Engineer: The target is an expansin, a cell-wall protein from flowering plants, with this sequence: MAKTLFIGVLLLGKLAKAGNHVFIHTIKFQPFSILRIKCRKEGGIRYTVSGYGIYLSVLISNVAGAGDVSAVKIKGTRTGWLPMGRNWGQNWHINADLNHQALSFEVTSSDGVTISSYNVAPKDWNFGQTFEGKQFES

The starting design is an 88-residue minibinder: DSADRERRIRRYIKRQLKKLVRDRELSPAHRRRARELLREVESGSSDVNYMMGMLNDMLNEFSKYSPEARRLKRIFDRFMKEMQAEQQ

Predicted starting complex, target first:
Amino acid sequence: MAKTLFIGVLLLGKLAKAGNHVFIHTIKFQPFSILRIKCRKEGGIRYTVSGYGIYLSVLISNVAGAGDVSAVKIKGTRTGWLPMGRNWGQNWHINADLNHQALSFEVTSSDGVTISSYNVAPKDWNFGQTFEGKQFES
Amino acid sequence: DSADRERRIRRYIKRQLKKLVRDRELSPAHRRRARELLREVESGSSDVNYMMGMLNDMLNEFSKYSPEARRLKRIFDRFMKEMQAEQQ
């Protein structure tokens, strides 16, 4: 439940005894429906690339839906799909020469849904850049 | 000599990882990952580029939480410059 972006409002809801034509309450602004629960994200999944030499890591952010990524594969233009290992959180790594290749990502959510985003990073990508791919449906 | 350079790099990485494993400002997940890499380094089988890249990622992330990791990051950056200069 949102905390209260609309704090003062949540206190509505009773009346008579309070003697107010008022109050209202209660009632419910369904604004809470808008703020509730579901992890809504604008835009696609973001991939921030870092590394050294042939070591490459990617930080995955802005993930909608369940929000938890359980597997990641990366593909260069000269490679097949290569599984990445997890470092911590949403940071994934691989030791493979992907320099000077456009990068594609396959991301699987913990509820089993997989999406692929082809050529998310162009072949002239550099460490430190962030790219945007597809997004899970919500 | 290339072999000597690799040995120095591995020794340095091992020392840094031992400090990170004991760093109470880091989460259990962070310390666990550092322990995993330390075991790989101690086995002698890990690629130097992998170890350097991983340590860099660790220090960048861990610096958000740990003053010791921030200090180690500064030392690591200096070590990297020295190692690169020796390749000249």
């Amino acid at each position: 439940m949102a905390k209260t972006l609309f704090i003062g409002v949540l206190l509505l809801g009773k009346l008579a005894k309070a003697g107010n034509h008022v109050f209202i309450h209660t009632i419910k602004f369904q604004p809470f429906s808008i703020l509730r629960i579901k992890c809504r994200k604008e835009g696609g999944i973001r991939y921030t690339v870092s590394g050294y030499g042939i070591y490459l890591s990617v930080l995955i952010s802005n993930v909608a839906g369940a929000g938890d990524v359980s597997a990641v594969k990366i593909k260069g233009t000269r490679t097949g799909w290569l599984p990445m290992g997890r470092n911590w959180g949403q940071n994934w790594h691989i030791n493979a020469d992907l320099n000077h290749q456009a990068l594609s990502f396959e991301v699987t959510s913990s509820d089993g849904v997989t999406i692929s985003s082809y050529n998310v990073a162009p072949k002239d990508w550099n460490f430190g850049q962030t790219f945007e791919g597809k997004q899970f449906e919500s | 000599d290339s072999a000597d350079r690799e040995r120095r790099i591995r020794r340095y990485i091992k020392r840094q990882l031992k400090k990170l494993v004991r760093d109470r400002e880091l989460s259990p997940a962070h310390r666990r990952r550092a322990r995993e890499l330390l075991r790989e380094v101690e086995s002698g089988s890990s690629d130097v580029n992998y170890m350097m890249g991983m340590l860099n990622d660790m220090l960048n992330e861990f610096s958000k939480y740990s003053p010791e990791a921030r200090r180690l990051k500064r030392i690591f950056d200096r070590f990297m410059k020295e190692m690169q200069a020796e390749q000249q």

How does it sit?

Analyst: The structures and binding effects discussed here are all computed, not measured. The binder lies against a patch made mostly of strands. Its helix 2 puts His30 against target Trp88, while Arg33 packs on target Asn87 and Trp88 and hydrogen-bonds to Asn87 and His93. Helix 3 supplies most of the contacts: Tyr50, Met54 and Asp57 meet target Tyr55, and Met54, Asp57, Met58, Glu61 and Phe62 gather around target Trp88. Binder Met52 and, from helix 4, Met80 rest on target Tyr52.

Engineer: Each round substitutes binder residues in the best design so far. We begin with His30→Tyr, Tyr50→Glu and Gly53→Arg. His30 lies on target Trp88, Tyr50 on target Tyr55, His93 and Asn95, and Gly53 grazes target Tyr52 and Tyr55. How would you categorise this set?

Analyst: Strongly affinity-reducing, by prediction, and no reliable pose emerges. Two new charges beside aromatic rings may be hard to accommodate, but no single substitution can be blamed.

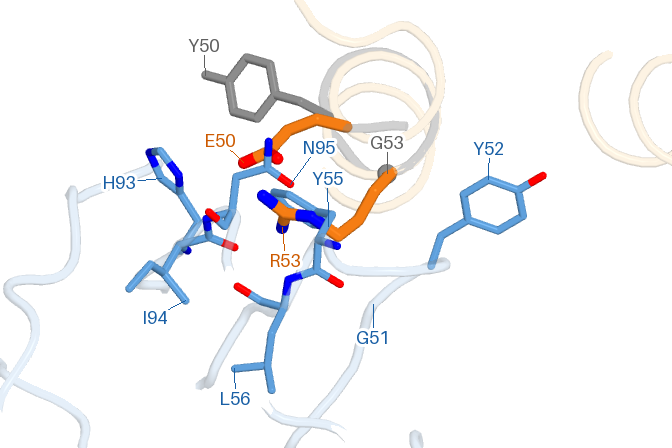
Tyr50→Glu and Gly53→Arg overlaid on the earlier pose near target Tyr52, Tyr55, His93 and Asn95, with old side chains gray, new ones orange and target residues blue. Each close-up shows one of several predicted models, with close polar atoms joined by dashes; the text goes by what most predictions agree on, which may be fewer bonds.

Engineer: Met80, in helix 4, packs against target Tyr52. Can you tell me whether Met80→Lys improves affinity?

Analyst: No, predicted affinity drops. The pose shifts, leaving the lysine just brushing target Arg86, Asn87 and His93. A charged tip probably suits the tyrosine ring less well than methionine's nonpolar chain.

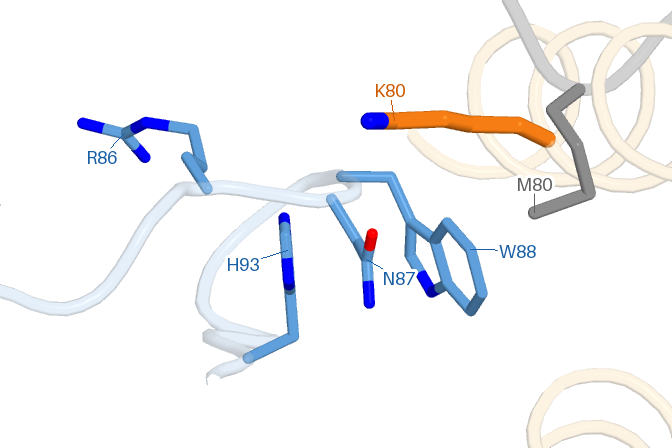
Met80→Lys near target Arg86, Asn87, Trp88 and His93, with the old binder overlaid on the new pose.

Engineer: Binder Gln87, also in helix 4, has no lasting contact with the target. Will the target be bound less tightly after Gln87→Ala?

Analyst: Yes, less tightly in the model. The alanine makes no steady contact either, so the contacts leave this unexplained.

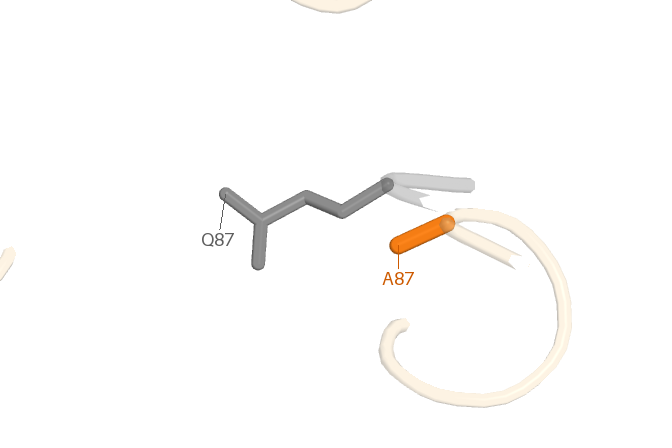
Gln87→Ala, with no target residue near enough to be drawn.

Engineer: In helix 3, Met52 touches target Tyr52, and Met54 touches target Tyr55, Asn87, Trp88 and His93. Asp57 hydrogen-bonds to target Tyr55 and Ser57 and packs on Tyr55 and Trp88. Should I expect Met52→Phe, Met54→Arg and Asp57→Asn together to boost binding?

Analyst: No, expect a steep decline, with the binder's placement uncertain. The set adds bulk and makes the central helix more positive, which may disturb its fit, though the three effects can't be separated here.

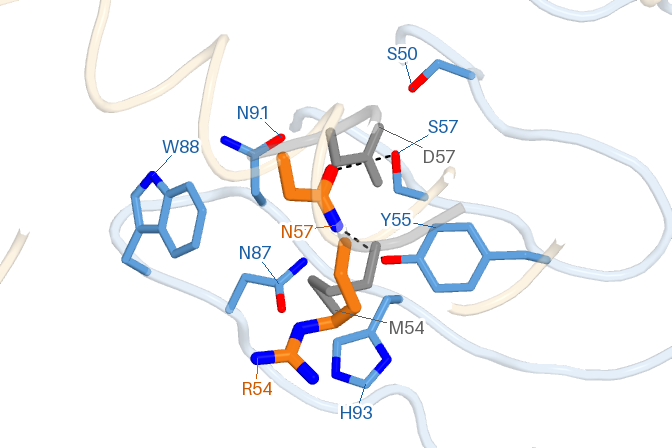
Asp57→Asn and Met54→Arg among target Tyr55, Ser57, Asn87, Trp88 and His93.

Engineer: Phe76, in helix 4, makes no steady target contact. What's the verdict on Phe76→Leu?

Analyst: Neutral. Predicted binding is about the same. The leucine reaches target Tyr52, but in a different pose, so an extra contact need not mean a better interface. Phe76 stays.

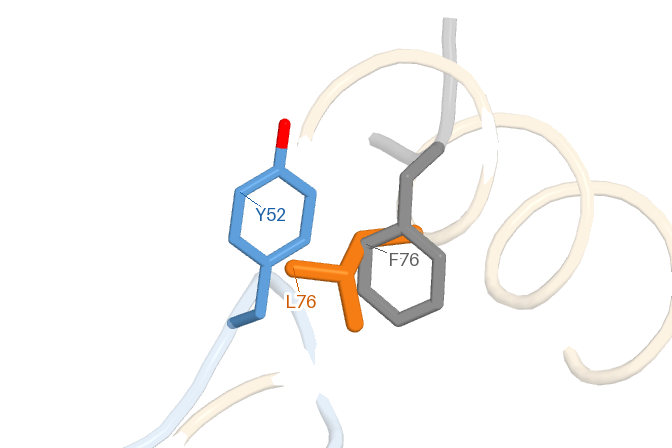
Phe76→Leu beside target Tyr52, with the old binder overlaid on the new pose.

Engineer: Gln84, on the same helix, lightly touches target Tyr52. What verdict would you give Gln84→Asn?

Analyst: Unfavourable; computed binding goes down, and the pose becomes doubtful. Asparagine keeps the amide but is one carbon shorter and less suited to helices, so either reach or helix stability may matter.

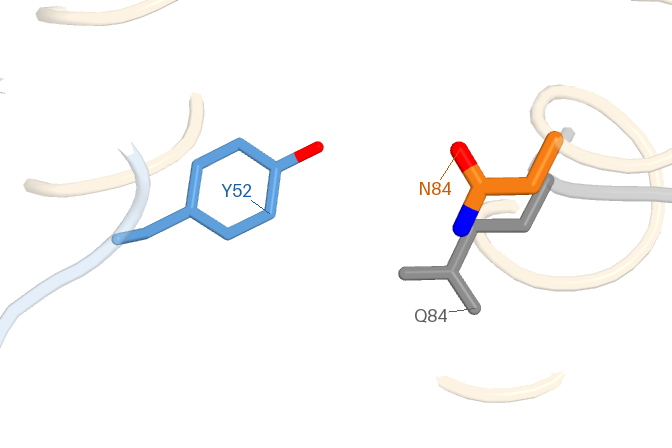
Gln84→Asn beside target Tyr52.

Engineer: Asp47 sits in the loop before helix 3 and grazes target Asn95. How would you categorise Asp47→Glu?

Analyst: Affinity-reducing in the prediction, with no dependable pose. The charge is unchanged, so perhaps this loop prefers a short side chain. So faint a contact explains little.

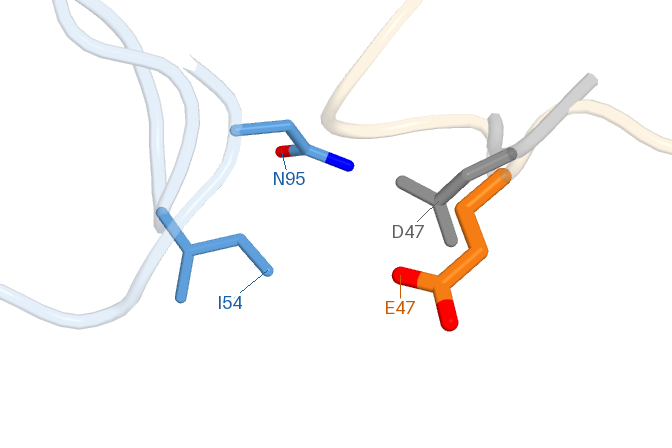
Asp47→Glu overlaid on the earlier pose near target Ile54 and Asn95.

Engineer: Back to His30, resting on target Trp88. Does His30→Gln improve affinity?

Analyst: No, modelled affinity drops. Glutamine doesn't hold that contact, and binder Arg33 also loses its packing on target Asn87 and its hydrogen bond to His93. Histidine's compact ring may seat helix 2 against the tryptophan and so help position Arg33.

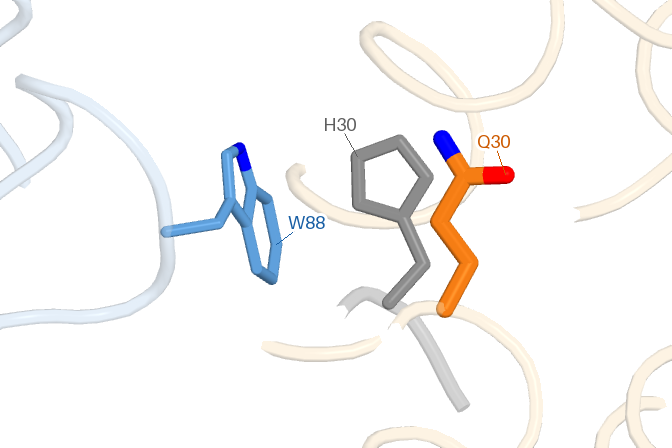
His30→Gln beside target Trp88.

Engineer: Now Met54→Arg alone, replacing the methionine that touches target Tyr55, Asn87, Trp88 and His93. Will the target be bound less tightly?

Analyst: Yes, it is predicted to be held less tightly, and the model can't place the binder with confidence. A long, charged side chain probably fits poorly in this enclosed spot. It may have contributed to the loss when combined with Met52→Phe and Asp57→Asn.

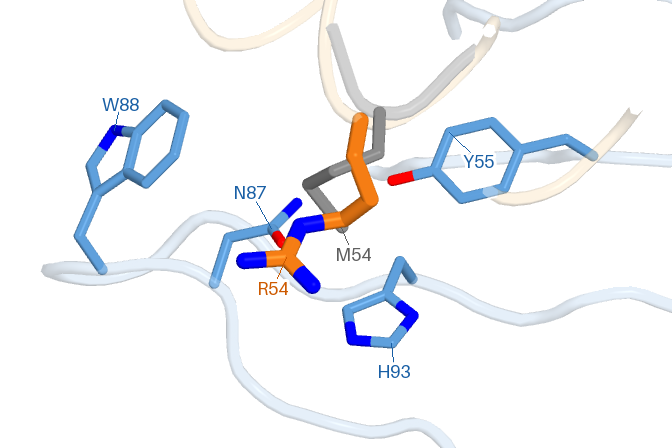
Met54→Arg among target Tyr55, Asn87, Trp88 and His93.

Engineer: Should I expect a boost from His30→Glu, again where histidine meets target Trp88?

Analyst: No, expect a decline. Like glutamine, glutamate makes no steady target contact. Neutral and charged flexible chains both lose the tryptophan, which suggests that histidine's shape matters. Tyrosine came with other substitutions, so we can't judge whether another ring would serve.

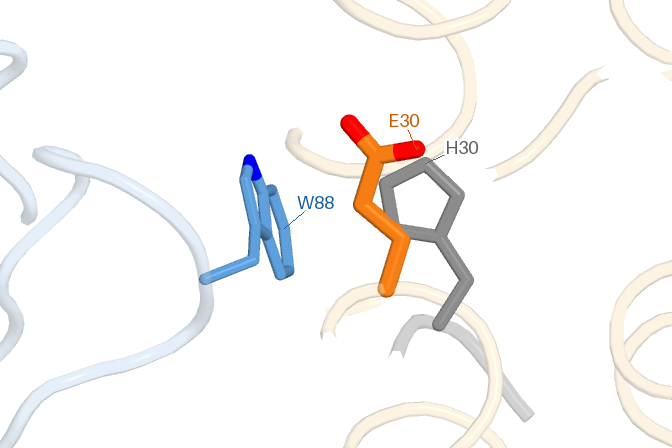
His30→Glu beside target Trp88.

Engineer: Asp57 hydrogen-bonds to target Tyr55 and Ser57, Glu61 lies against target Trp88, and Gln84 brushes target Tyr52. What's the verdict on Asp57→Ser, Glu61→Trp and Gln84→Arg?

Analyst: Very unfavourable, with much weaker predicted binding and no trustworthy pose. Serine may be too short to bridge both hydrogen-bond partners, and tryptophan could crowd target Trp88, but neither idea is tested alone.

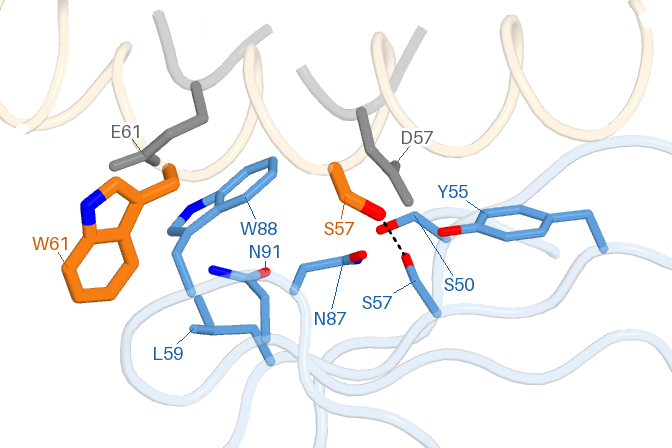
Asp57→Ser and Glu61→Trp near target Tyr55, Ser57 and Trp88.

Engineer: Arg33 hydrogen-bonds to target Asn87 and His93, Phe62 packs against target Trp88, and Met80 against target Tyr52. What verdict would you give Arg33→Ala, Phe62→Arg and Met80→Leu?

Analyst: Unfavourable; predicted binding goes down, and the placement is unreliable. Alanine can't make arginine's hydrogen bonds, and a charge replaces a ring beside the tryptophan. Either could hurt, and the leucine's share is unknown.

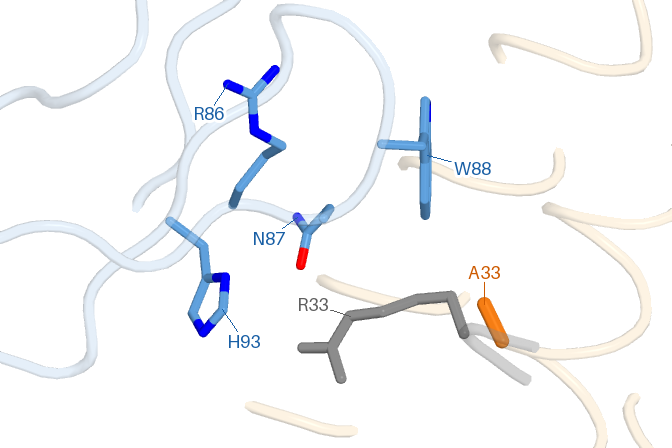
Arg33→Ala near target Arg86, Asn87, Trp88 and His93.

Engineer: Binder Gly53 skims target Tyr52 and Tyr55, Asp57 bonds to target Tyr55 and Ser57, and Glu61 meets target Trp88. How would you categorise Gly53→Phe, Asp57→Val and Glu61→Val?

Analyst: Strongly affinity-reducing in the model, again without a convincing pose. Valine's side chain can't hydrogen-bond and is poorly suited to helices, while phenylalanine may need room that isn't there. Every set that replaces Asp57 fares far worse, but none isolates it.

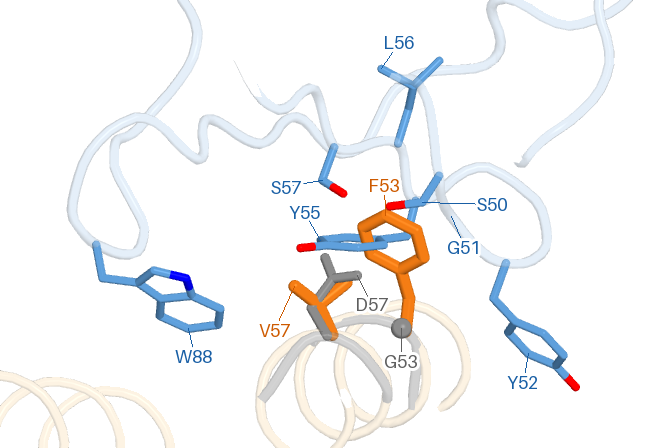
Asp57→Val and Gly53→Phe overlaid on the earlier pose near target Tyr52, Tyr55, Ser57 and Trp88.

Engineer: Tyr50, in helix 3, packs against target Tyr55, His93 and Asn95. Does Tyr50→Met improve affinity?

Analyst: Yes, predicted affinity improves, and this becomes the best design so far. Methionine keeps target Tyr55 and Asn95 but gives up His93. Binder Arg33 now packs on that histidine, while Met54 loses touch with it and with target Asn87. A slimmer, flexible, uncharged side chain may let the helices settle more comfortably.

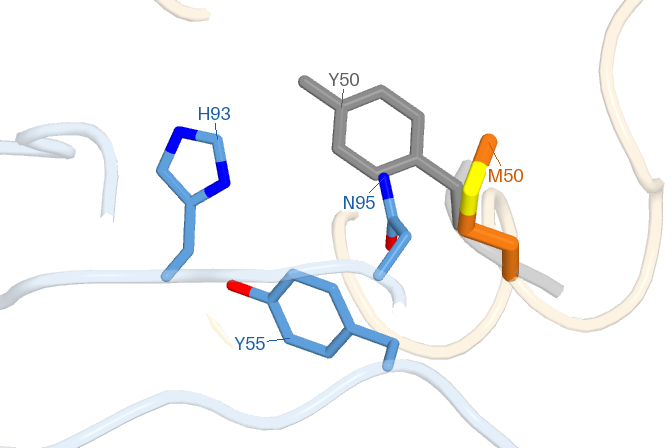
Tyr50→Met near target Tyr55, His93 and Asn95.

Engineer: With Met50 in place, binder Met54 rests on target Tyr55. Will the target be bound less tightly after Met54→Ala?

Analyst: No, more tightly by prediction, so Ala54 is carried forward too. Alanine still touches target Tyr55. Binder Arg32 gains a hydrogen bond to the backbone of target Asn87, and Met50 reaches target Ile54. A small, helix-friendly residue probably allows a closer fit, consistent with arginine's poor showing here.

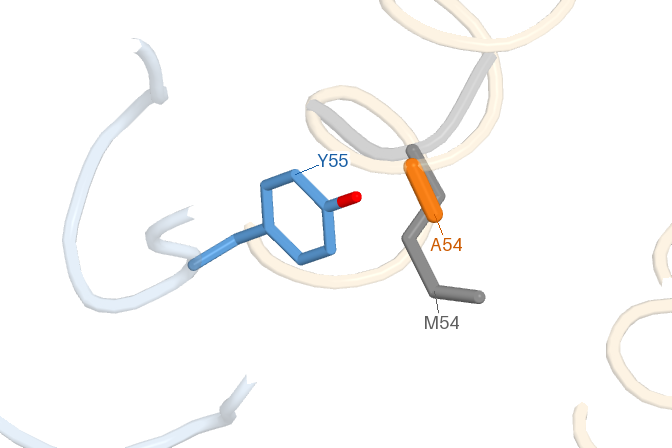
Met54→Ala beside target Tyr55.

Engineer: In this design, binder Asp47 and Gln87 have no steady target contact, and Asn49, in helix 3, packs on target Tyr52. Should I expect Asp47→Ser, Asn49→Asp and Gln87→Lys to boost binding?

Analyst: Yes, a boost is predicted, and all three are kept. Asp49 packs on target Tyr52, Gly53 and Ile54 and hydrogen-bonds to the Ile54 backbone. Ser47 grazes that isoleucine, Met50 loses it, and Lys87 has no steady contact. A carboxylate is a good acceptor for a loop's backbone NH, making Asp49 a plausible contributor, but the gain belongs to the set.

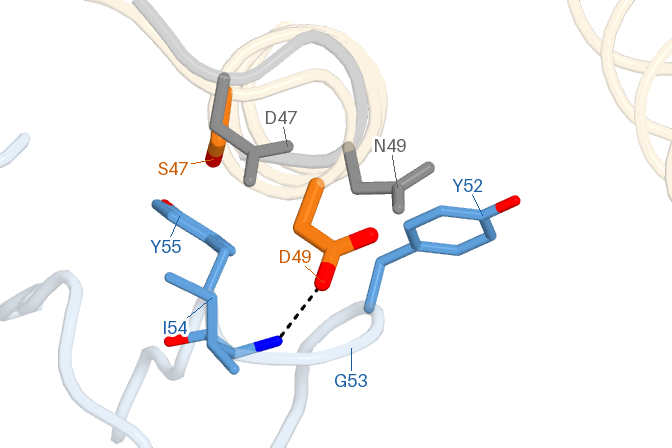
Asn49→Asp and Asp47→Ser near target Tyr52, Gly53, Ile54 and Tyr55.

Engineer: Which design is best overall?

Analyst: That one, carrying Asp47→Ser, Asn49→Asp, Tyr50→Met, Met54→Ala and Gln87→Lys. It is predicted to bind far better than the start, with a confidently modelled interface. Its sequence is: DSADRERRIRRYIKRQLKKLVRDRELSPAHRRRARELLREVESGSSSVDMMMGALNDMLNEFSKYSPEARRLKRIFDRFMKEMQAEKQ

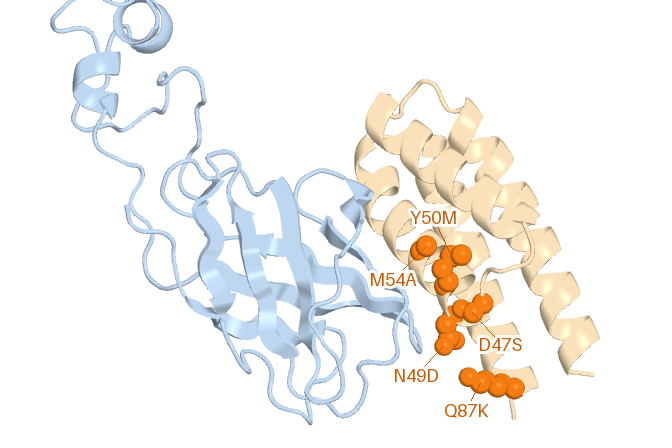
The whole final complex, with the target pale blue, the binder pale orange and side chains that differ from the start as orange spheres.

Engineer: So what does this target want from a binder?

Analyst: The predictions favour close packing around three target rings. Trp88 is surrounded by binder His30, Arg33, Asp57, Met58, Glu61 and Phe62. Target Tyr55 takes Ala54 and Asp57, and target Tyr52 takes Asp49, Met52, Met80 and Gln84, which now also hydrogen-bonds to it. Other hydrogen bonds run from binder Arg33 to target Asn87 and His93, Asp57 to target Tyr55 and Ser57, and Asp49 to the target's Ile54 backbone, though those three residues are only ever changed in combinations.

Single substitutions give firmer guidance. On the binder, the predictions favour histidine's ring at 30, flexible methionine at 50, where it ends up against target Asn95, a small residue at 54, nonpolar methionine at 80 and the longer amide at 84. They disfavour flexible polar chains at 30, long positive ones at 54 and 80, glutamate at 47 and, for unclear reasons, alanine at 87. Less conclusively, they also argue against adding bulk at binder position 53 or replacing Asp57.